The binder covers a mixed surface on a nucleotidyltransferase-like protein from Chryseobacterium: strands bearing both greasy and charged side chains, helices rich in aromatic residues, and the loops around them.

Target sequence: MLNEILKKLSEKENLVFVGSVSLMLQGFDVEPKDIDIVVTDLNNLENYTEYETDSKFSFSGKRAYILGEICIDIFIEDELPEYTTINGLKCETIFCMKRYYYIILPLVDSYWQNVIKSKLKILK

The starting binder has 68 residues and meets this surface with two helices: QEELTEEELDAMIKFLKKLAIYAIMLKDSFLDDLDVDEEEKEKAMEEFERLMETIKEKIEELEEKRKQ

This is the structural model for those sequences.
């Protein structure tokens, strides 16, 4: 079911997988609970059932959909992030992920710092 | 502070919007995966919201400068 959803989403040319799905596709031992994607428009995504998102995130362009039991987080940007292609699926590069984690690290308190350090340790 | 070109302002705004995306993904990962009691979750969410508010305010500041 997850793989079928990923293949269907990948039919959209201007869509890049980010987050844990990107890690899974790049060979990391993670089990995604939701699907995070970056797109430059919402074409071919109109059939999803949208659920309410916190209005505090509206400036990020985030929308959220539910497809069965899976939440799909859609981030709308002017351009796609840096990506590599794995079996036809565009996945944000590990380098890009690490860059942003290192940038956030000094901006947060010790709890979030520990979370970020744990994720960076996994990414080597 | 040096005067920023429109191109530099655009780049900084795009950077901050991407930073917000990563912060949101961290928050979602925390809420889904952790053995954390309710009080700690509330404190973590308050910290996350302050981060997002800071990012939002910086974006608005840069957009205002771009209009000038």

All structures and outcomes here are computational predictions, untested by experiment. Each mutant is compared with the baseline, the best design so far. Residues belong to the binder unless assigned to the target.

## L51F and T54M

Together, L51F and T54M are predicted to stabilize the complex. On helix 2, L51 reaches only target L107, whereas the larger F51 also meets target I104 and V108. Position 54 makes no lasting contact either way, so better filling of this hydrophobic patch is the likelier explanation. Both replacements enter the baseline.

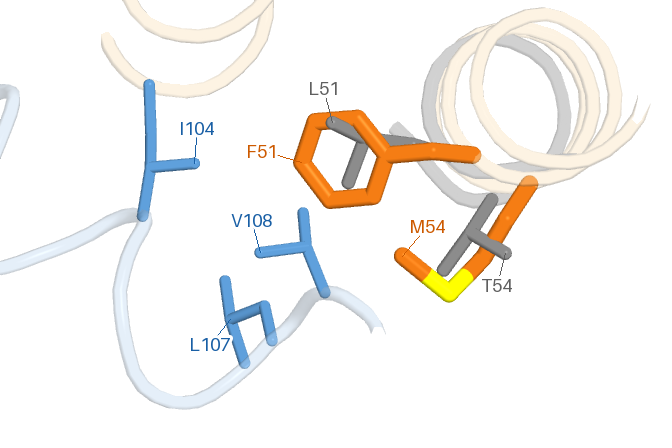
L51F and T54M near target I104, L107 and V108, with old side chains gray, new ones orange and target residues blue. These views use one predicted model apiece and draw its polar contacts as dashes; the discussion ignores those that don't recur across predictions.

## D32Q

D32Q, on helix 1, is expected to help. Glutamine gives up the aspartate's salt bridge to target K33 but still lies against that lysine. Target D34 is nearby, so removing a negative charge may be worth more than the bridge. Q32 is kept.

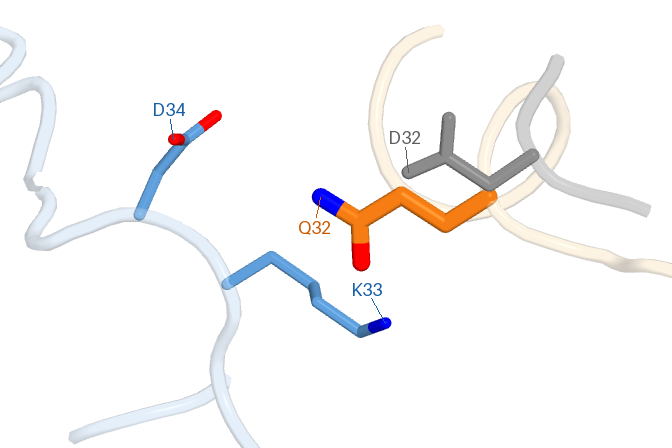
D32Q beside target K33 and D34.

## Q32E and K56Q

Combining Q32E with K56Q is predicted to be strongly deleterious. E32 still touches target K33 but returns a negative charge to the vicinity of target D34. Q56, like the lysine, contacts target F59. Repulsion at 32 is a plausible cause, and the baseline stands.

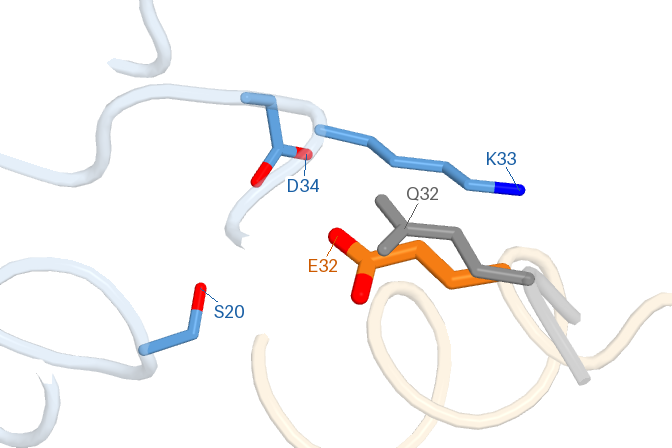
Q32E with target S20, K33 and D34.

## I21R and F30V

The pair I21R and F30V is predicted to be beneficial. On helix 1, R21 preserves the isoleucine's contacts with target F75 and E77, reaches target V38, and forms salt bridges with target E77 and E92. Arginine suits such a site, having a greasy stem and a positive tip. V30 touches target Y111, W112 and V115, as F30 did. Both are carried forward.

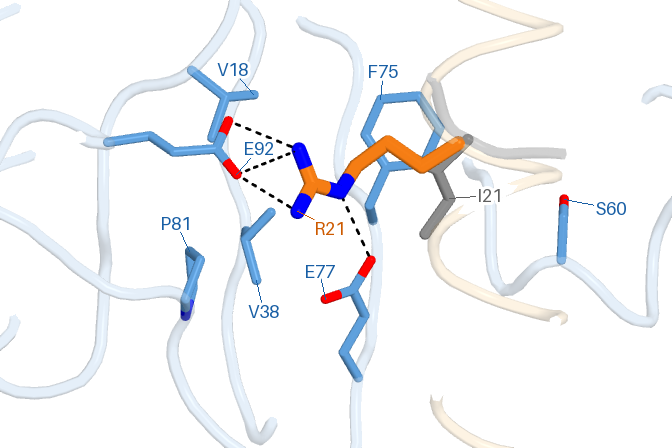
I21R among target V38, F75, E77 and E92.

## K56Q

On its own, K56Q is predicted to be neutral. Either side chain rests against target F59, so the charge seems dispensable. Although the baseline has since changed, this points to Q32E as the source of the earlier penalty. K56 stays.

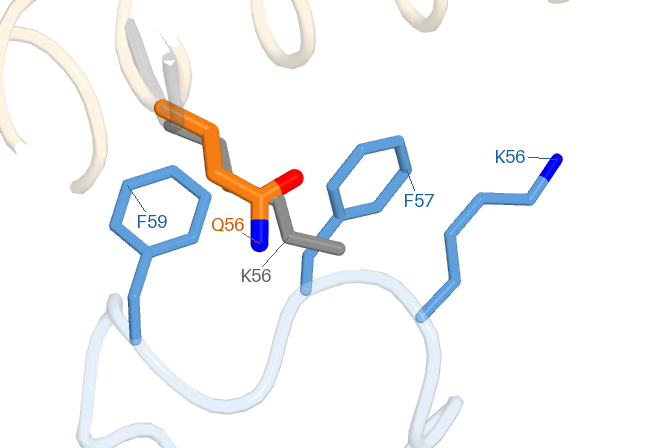
Binder K56Q near target K56, F57 and F59.

## R21F and M25L

R21F with M25L is expected to hurt badly. F21 finds hydrophobic partners in target V18, V38 and F75 but cannot pair with the glutamates. The shorter, branched L25 retains target D36 while losing target V18 and F75. Either loss could matter, and neither replacement is kept.

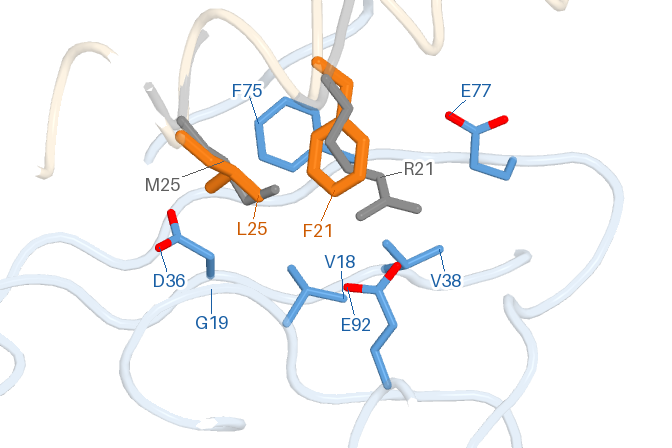
R21F and M25L near target V18, D36, F75, E77 and E92.

## Y22K and S29N

Y22K and S29N are predicted to destabilize the complex severely. Y22 hydrogen-bonds to target E92 and nestles against target M97, Y100 and Y101. Lysine offers E92 a salt bridge but, of the other partners, keeps only Y100, probably a poor trade. N29 also loses the serine's hydrogen bond to target K119. The baseline is unchanged.

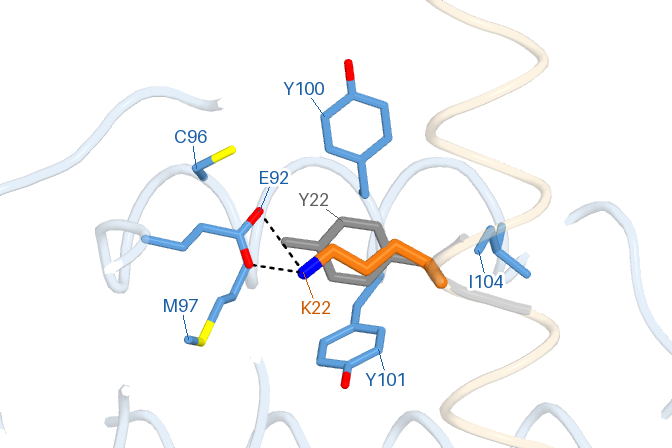
Y22K with target E92, M97, Y100 and Y101.

## K18E and I24L

A mutant carrying K18E and I24L is predicted to be deleterious. The charge reversal removes a salt bridge to target E79 and places E18 near target E77, where repulsion is likely. L24 keeps target K62 and F75 and adds target F57, so its own contacts suggest no harm. Both are dropped.

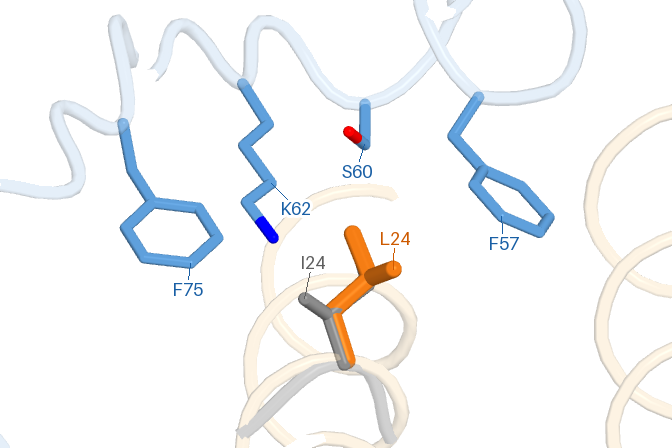
I24L near target F57, K62 and F75.

## I24L, L26H and F51Y

I24L, L26H and F51Y together are expected to hurt greatly. L24 again adds target F57. H26 gains a hydrogen bond to target Y101 but loses the leucine's contacts with target W112 and I116, while Y51 loses target L107. Polar groups may be unwelcome at these greasy sites, and the mutant is discarded.

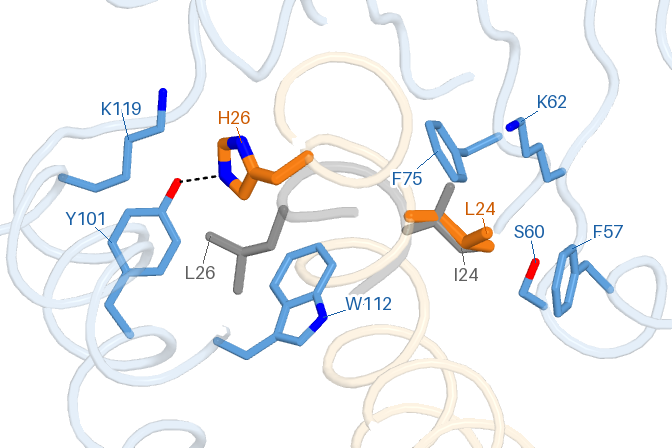
L26H and I24L with target F57, F75, Y101, W112 and K119.

## K18G

K18G is predicted to make little difference. Glycine forfeits the salt bridge to target E79 and only grazes target Y100. That bridge therefore seems expendable, and the penalty for K18E with I24L more likely came from the added negative charge or the leucine. K18 remains.

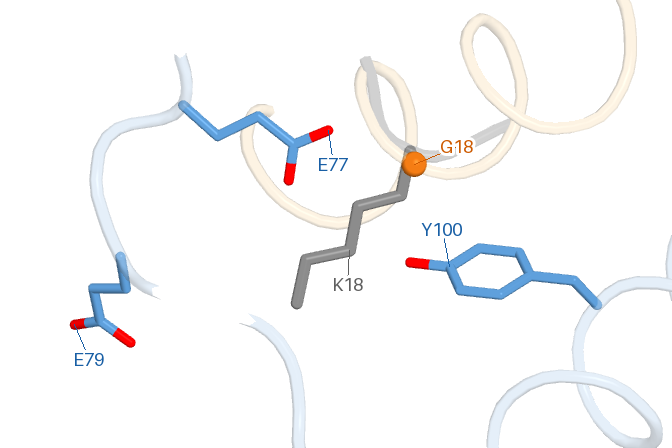
K18G near target E77, E79 and Y100.

## A44M and M52T

A44M plus M52T is predicted to destabilize the complex. On helix 2, M44 repeats the alanine's contacts with target Y111 and W112, including a backbone hydrogen bond to the latter. The shorter T52 holds target F57 but no longer reaches target F59, which may explain the decline. Neither is adopted.

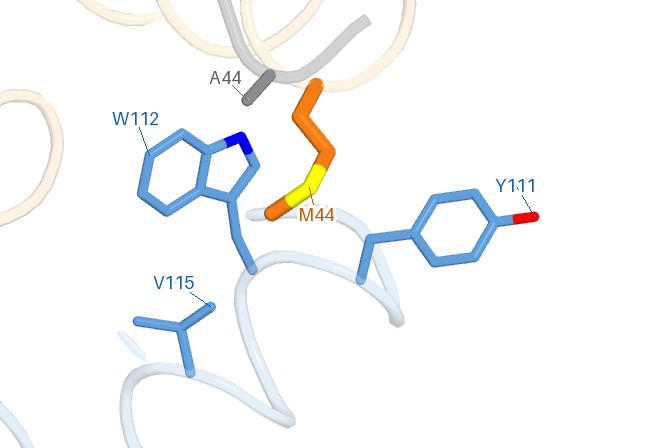
A44M beside target Y111, W112 and V115.

## K18T, A44L and K56M

The combination of K18T, A44L and K56M is expected to hurt. T18 loses the bridge to target E79, and M56 adds target F57 to its contacts. L44 still touches target Y111 and W112, but the backbone hydrogen bond disappears. Since 18 and 56 have tolerated other changes, bulk at 44 is the main suspect. The baseline holds.

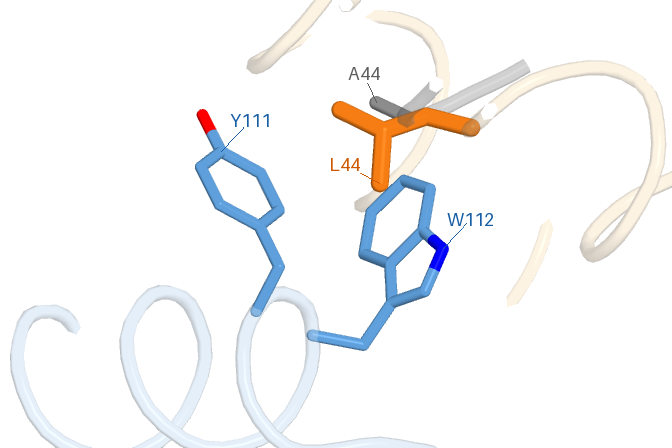
A44L against target Y111 and W112.

## R21Y and V30L

R21Y with V30L is predicted to be highly deleterious. Like phenylalanine, Y21 contacts target V18, V38 and F75 but lacks the salt bridges, strengthening the inference that this site favors a positive charge. L30 keeps target W112 while losing target Y111 and V115, and may share the blame. Both are set aside.

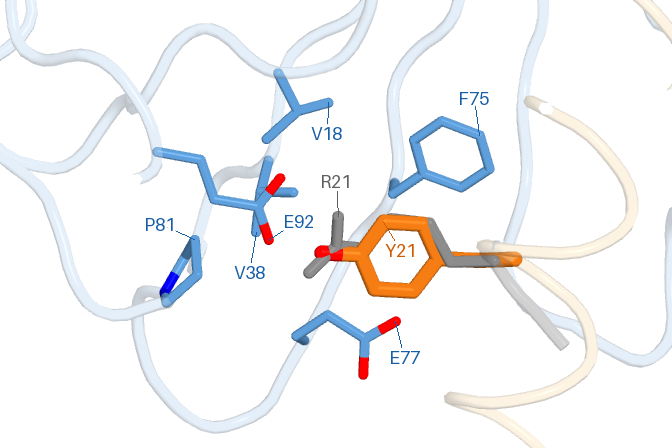
R21Y among target V18, V38, F75, E77 and E92.

## E47Y and F51L

Introducing E47Y and F51L is predicted to destabilize the complex sharply. Y47 removes a like charge near target D109, but also the glutamate's hydrogen bond to that residue's backbone and its contact with target W112. L51 merely brushes target V108, apparently leaving the hydrophobic patch underfilled. E47 and F51 stay.

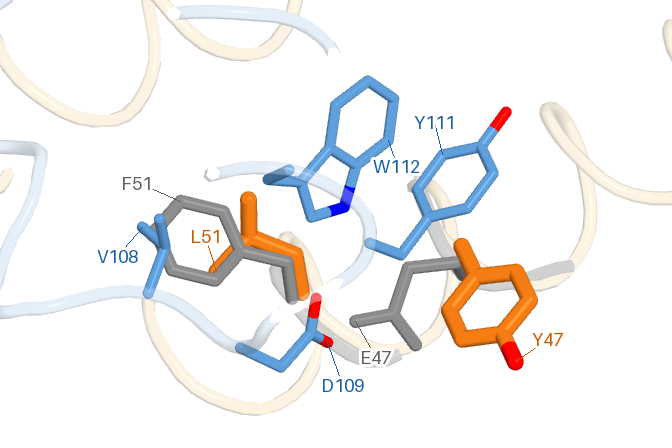
E47Y and F51L near target V108, D109 and W112, with the old binder overlaid on the new pose.

## D28L and F51A

D28L and F51A are expected to do considerable harm. L28 escapes the negative charges of target D34 and D73 but surrenders a salt bridge to target K62. A51 has no persistent contact with the target, again suggesting that this position needs bulk. Neither is retained.

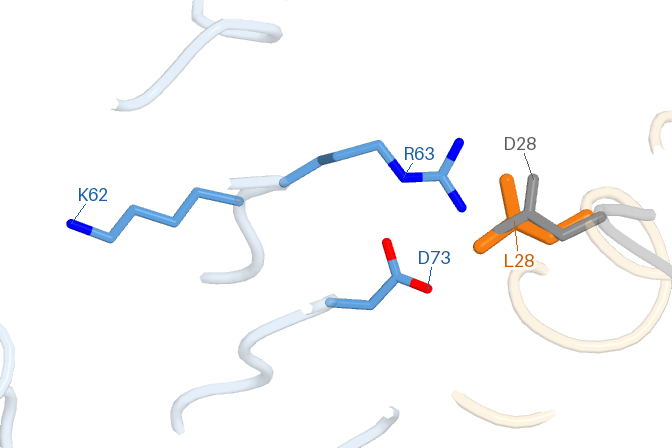
D28L near target K62, R63 and D73.

## D28E and E40Y

For D28E with E40Y, the predicted effect is deleterious. E28 preserves the bridge to target K62, but the longer side chain approaches target D36 as well as D34 and D73, probably adding repulsion. Y40 hydrogen-bonds to the backbone of target Y111, a residue E40 already engaged. The baseline stands.

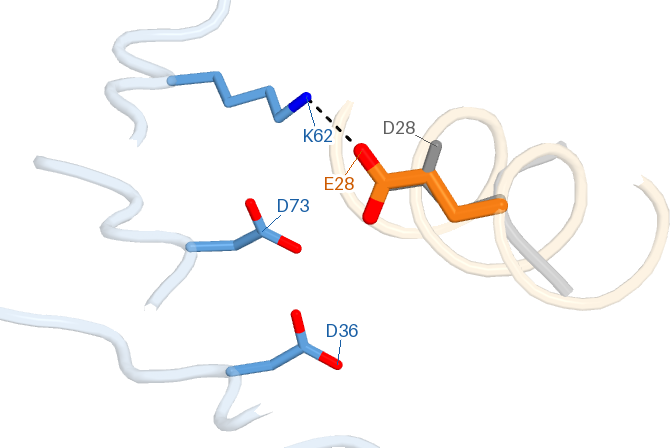
D28E with target D36, K62 and D73.

## K14R, F15T and L19M

K14R, F15T and L19M, all on helix 1, are predicted to stabilize the complex. R14 maintains the salt bridge to target E79 and now lies against it rather than target D78. T15 largely withdraws from target Y100 and I103, while the flexible M19 adds I103 to the leucine's partners, target Y100 and I104. Methionine may take over part of the ring's role, though no replacement is isolated. All three are kept.

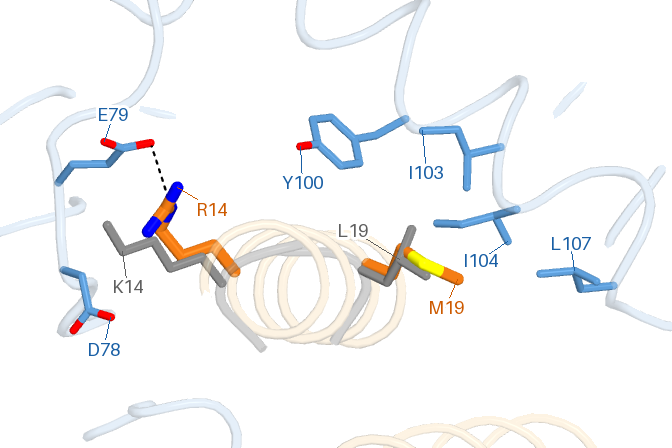
L19M and K14R near target D78, E79, Y100, I103 and I104.

## The resulting design

This last mutant is the best overall, with a confidently modelled interface, and is predicted to be far better than the start. It carries K14R, F15T, L19M, I21R, F30V, D32Q, L51F and T54M.

Final sequence: QEELTEEELDAMIRTLKKMARYAIMLKDSVLQDLDVDEEEKEKAMEEFERFMEMIKEKIEELEEKRKQ

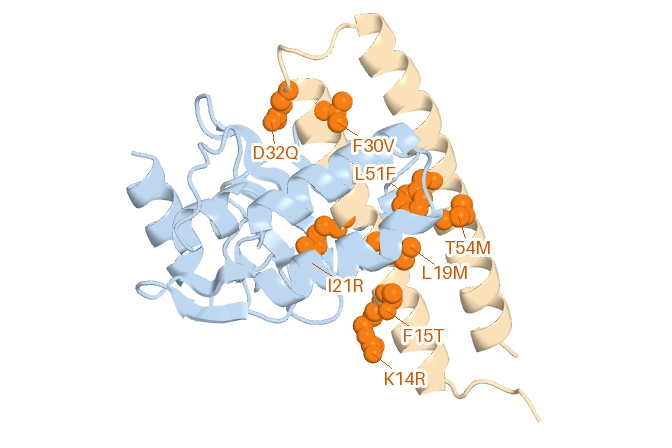
The final complex, with the target pale blue, the binder pale orange and side chains that differ from the start as orange spheres.

## What the target favors

Most replacements came in groups, so these preferences are largely inferred. On helix 1, the predictions favor arginine at 21, facing target E77 and E92, and neutral glutamine at 32, near target D34. They favor tyrosine at 22 and hydrophobic side chains at 19, 25 and 26, with valine sufficient at 30. On helix 2, they favor phenylalanine at 51 against target I104, L107 and V108, a small residue at 44 beside target W112, and methionine at 52 across target F57 and F59. Positions 18 and 56 tolerate losing their positive charge.

The predictions disfavor aromatic rings at 21, polar groups at 26, smaller or more polar side chains at 51, and negative charge brought closer to the target's acidic residues from 18, 28 or 32.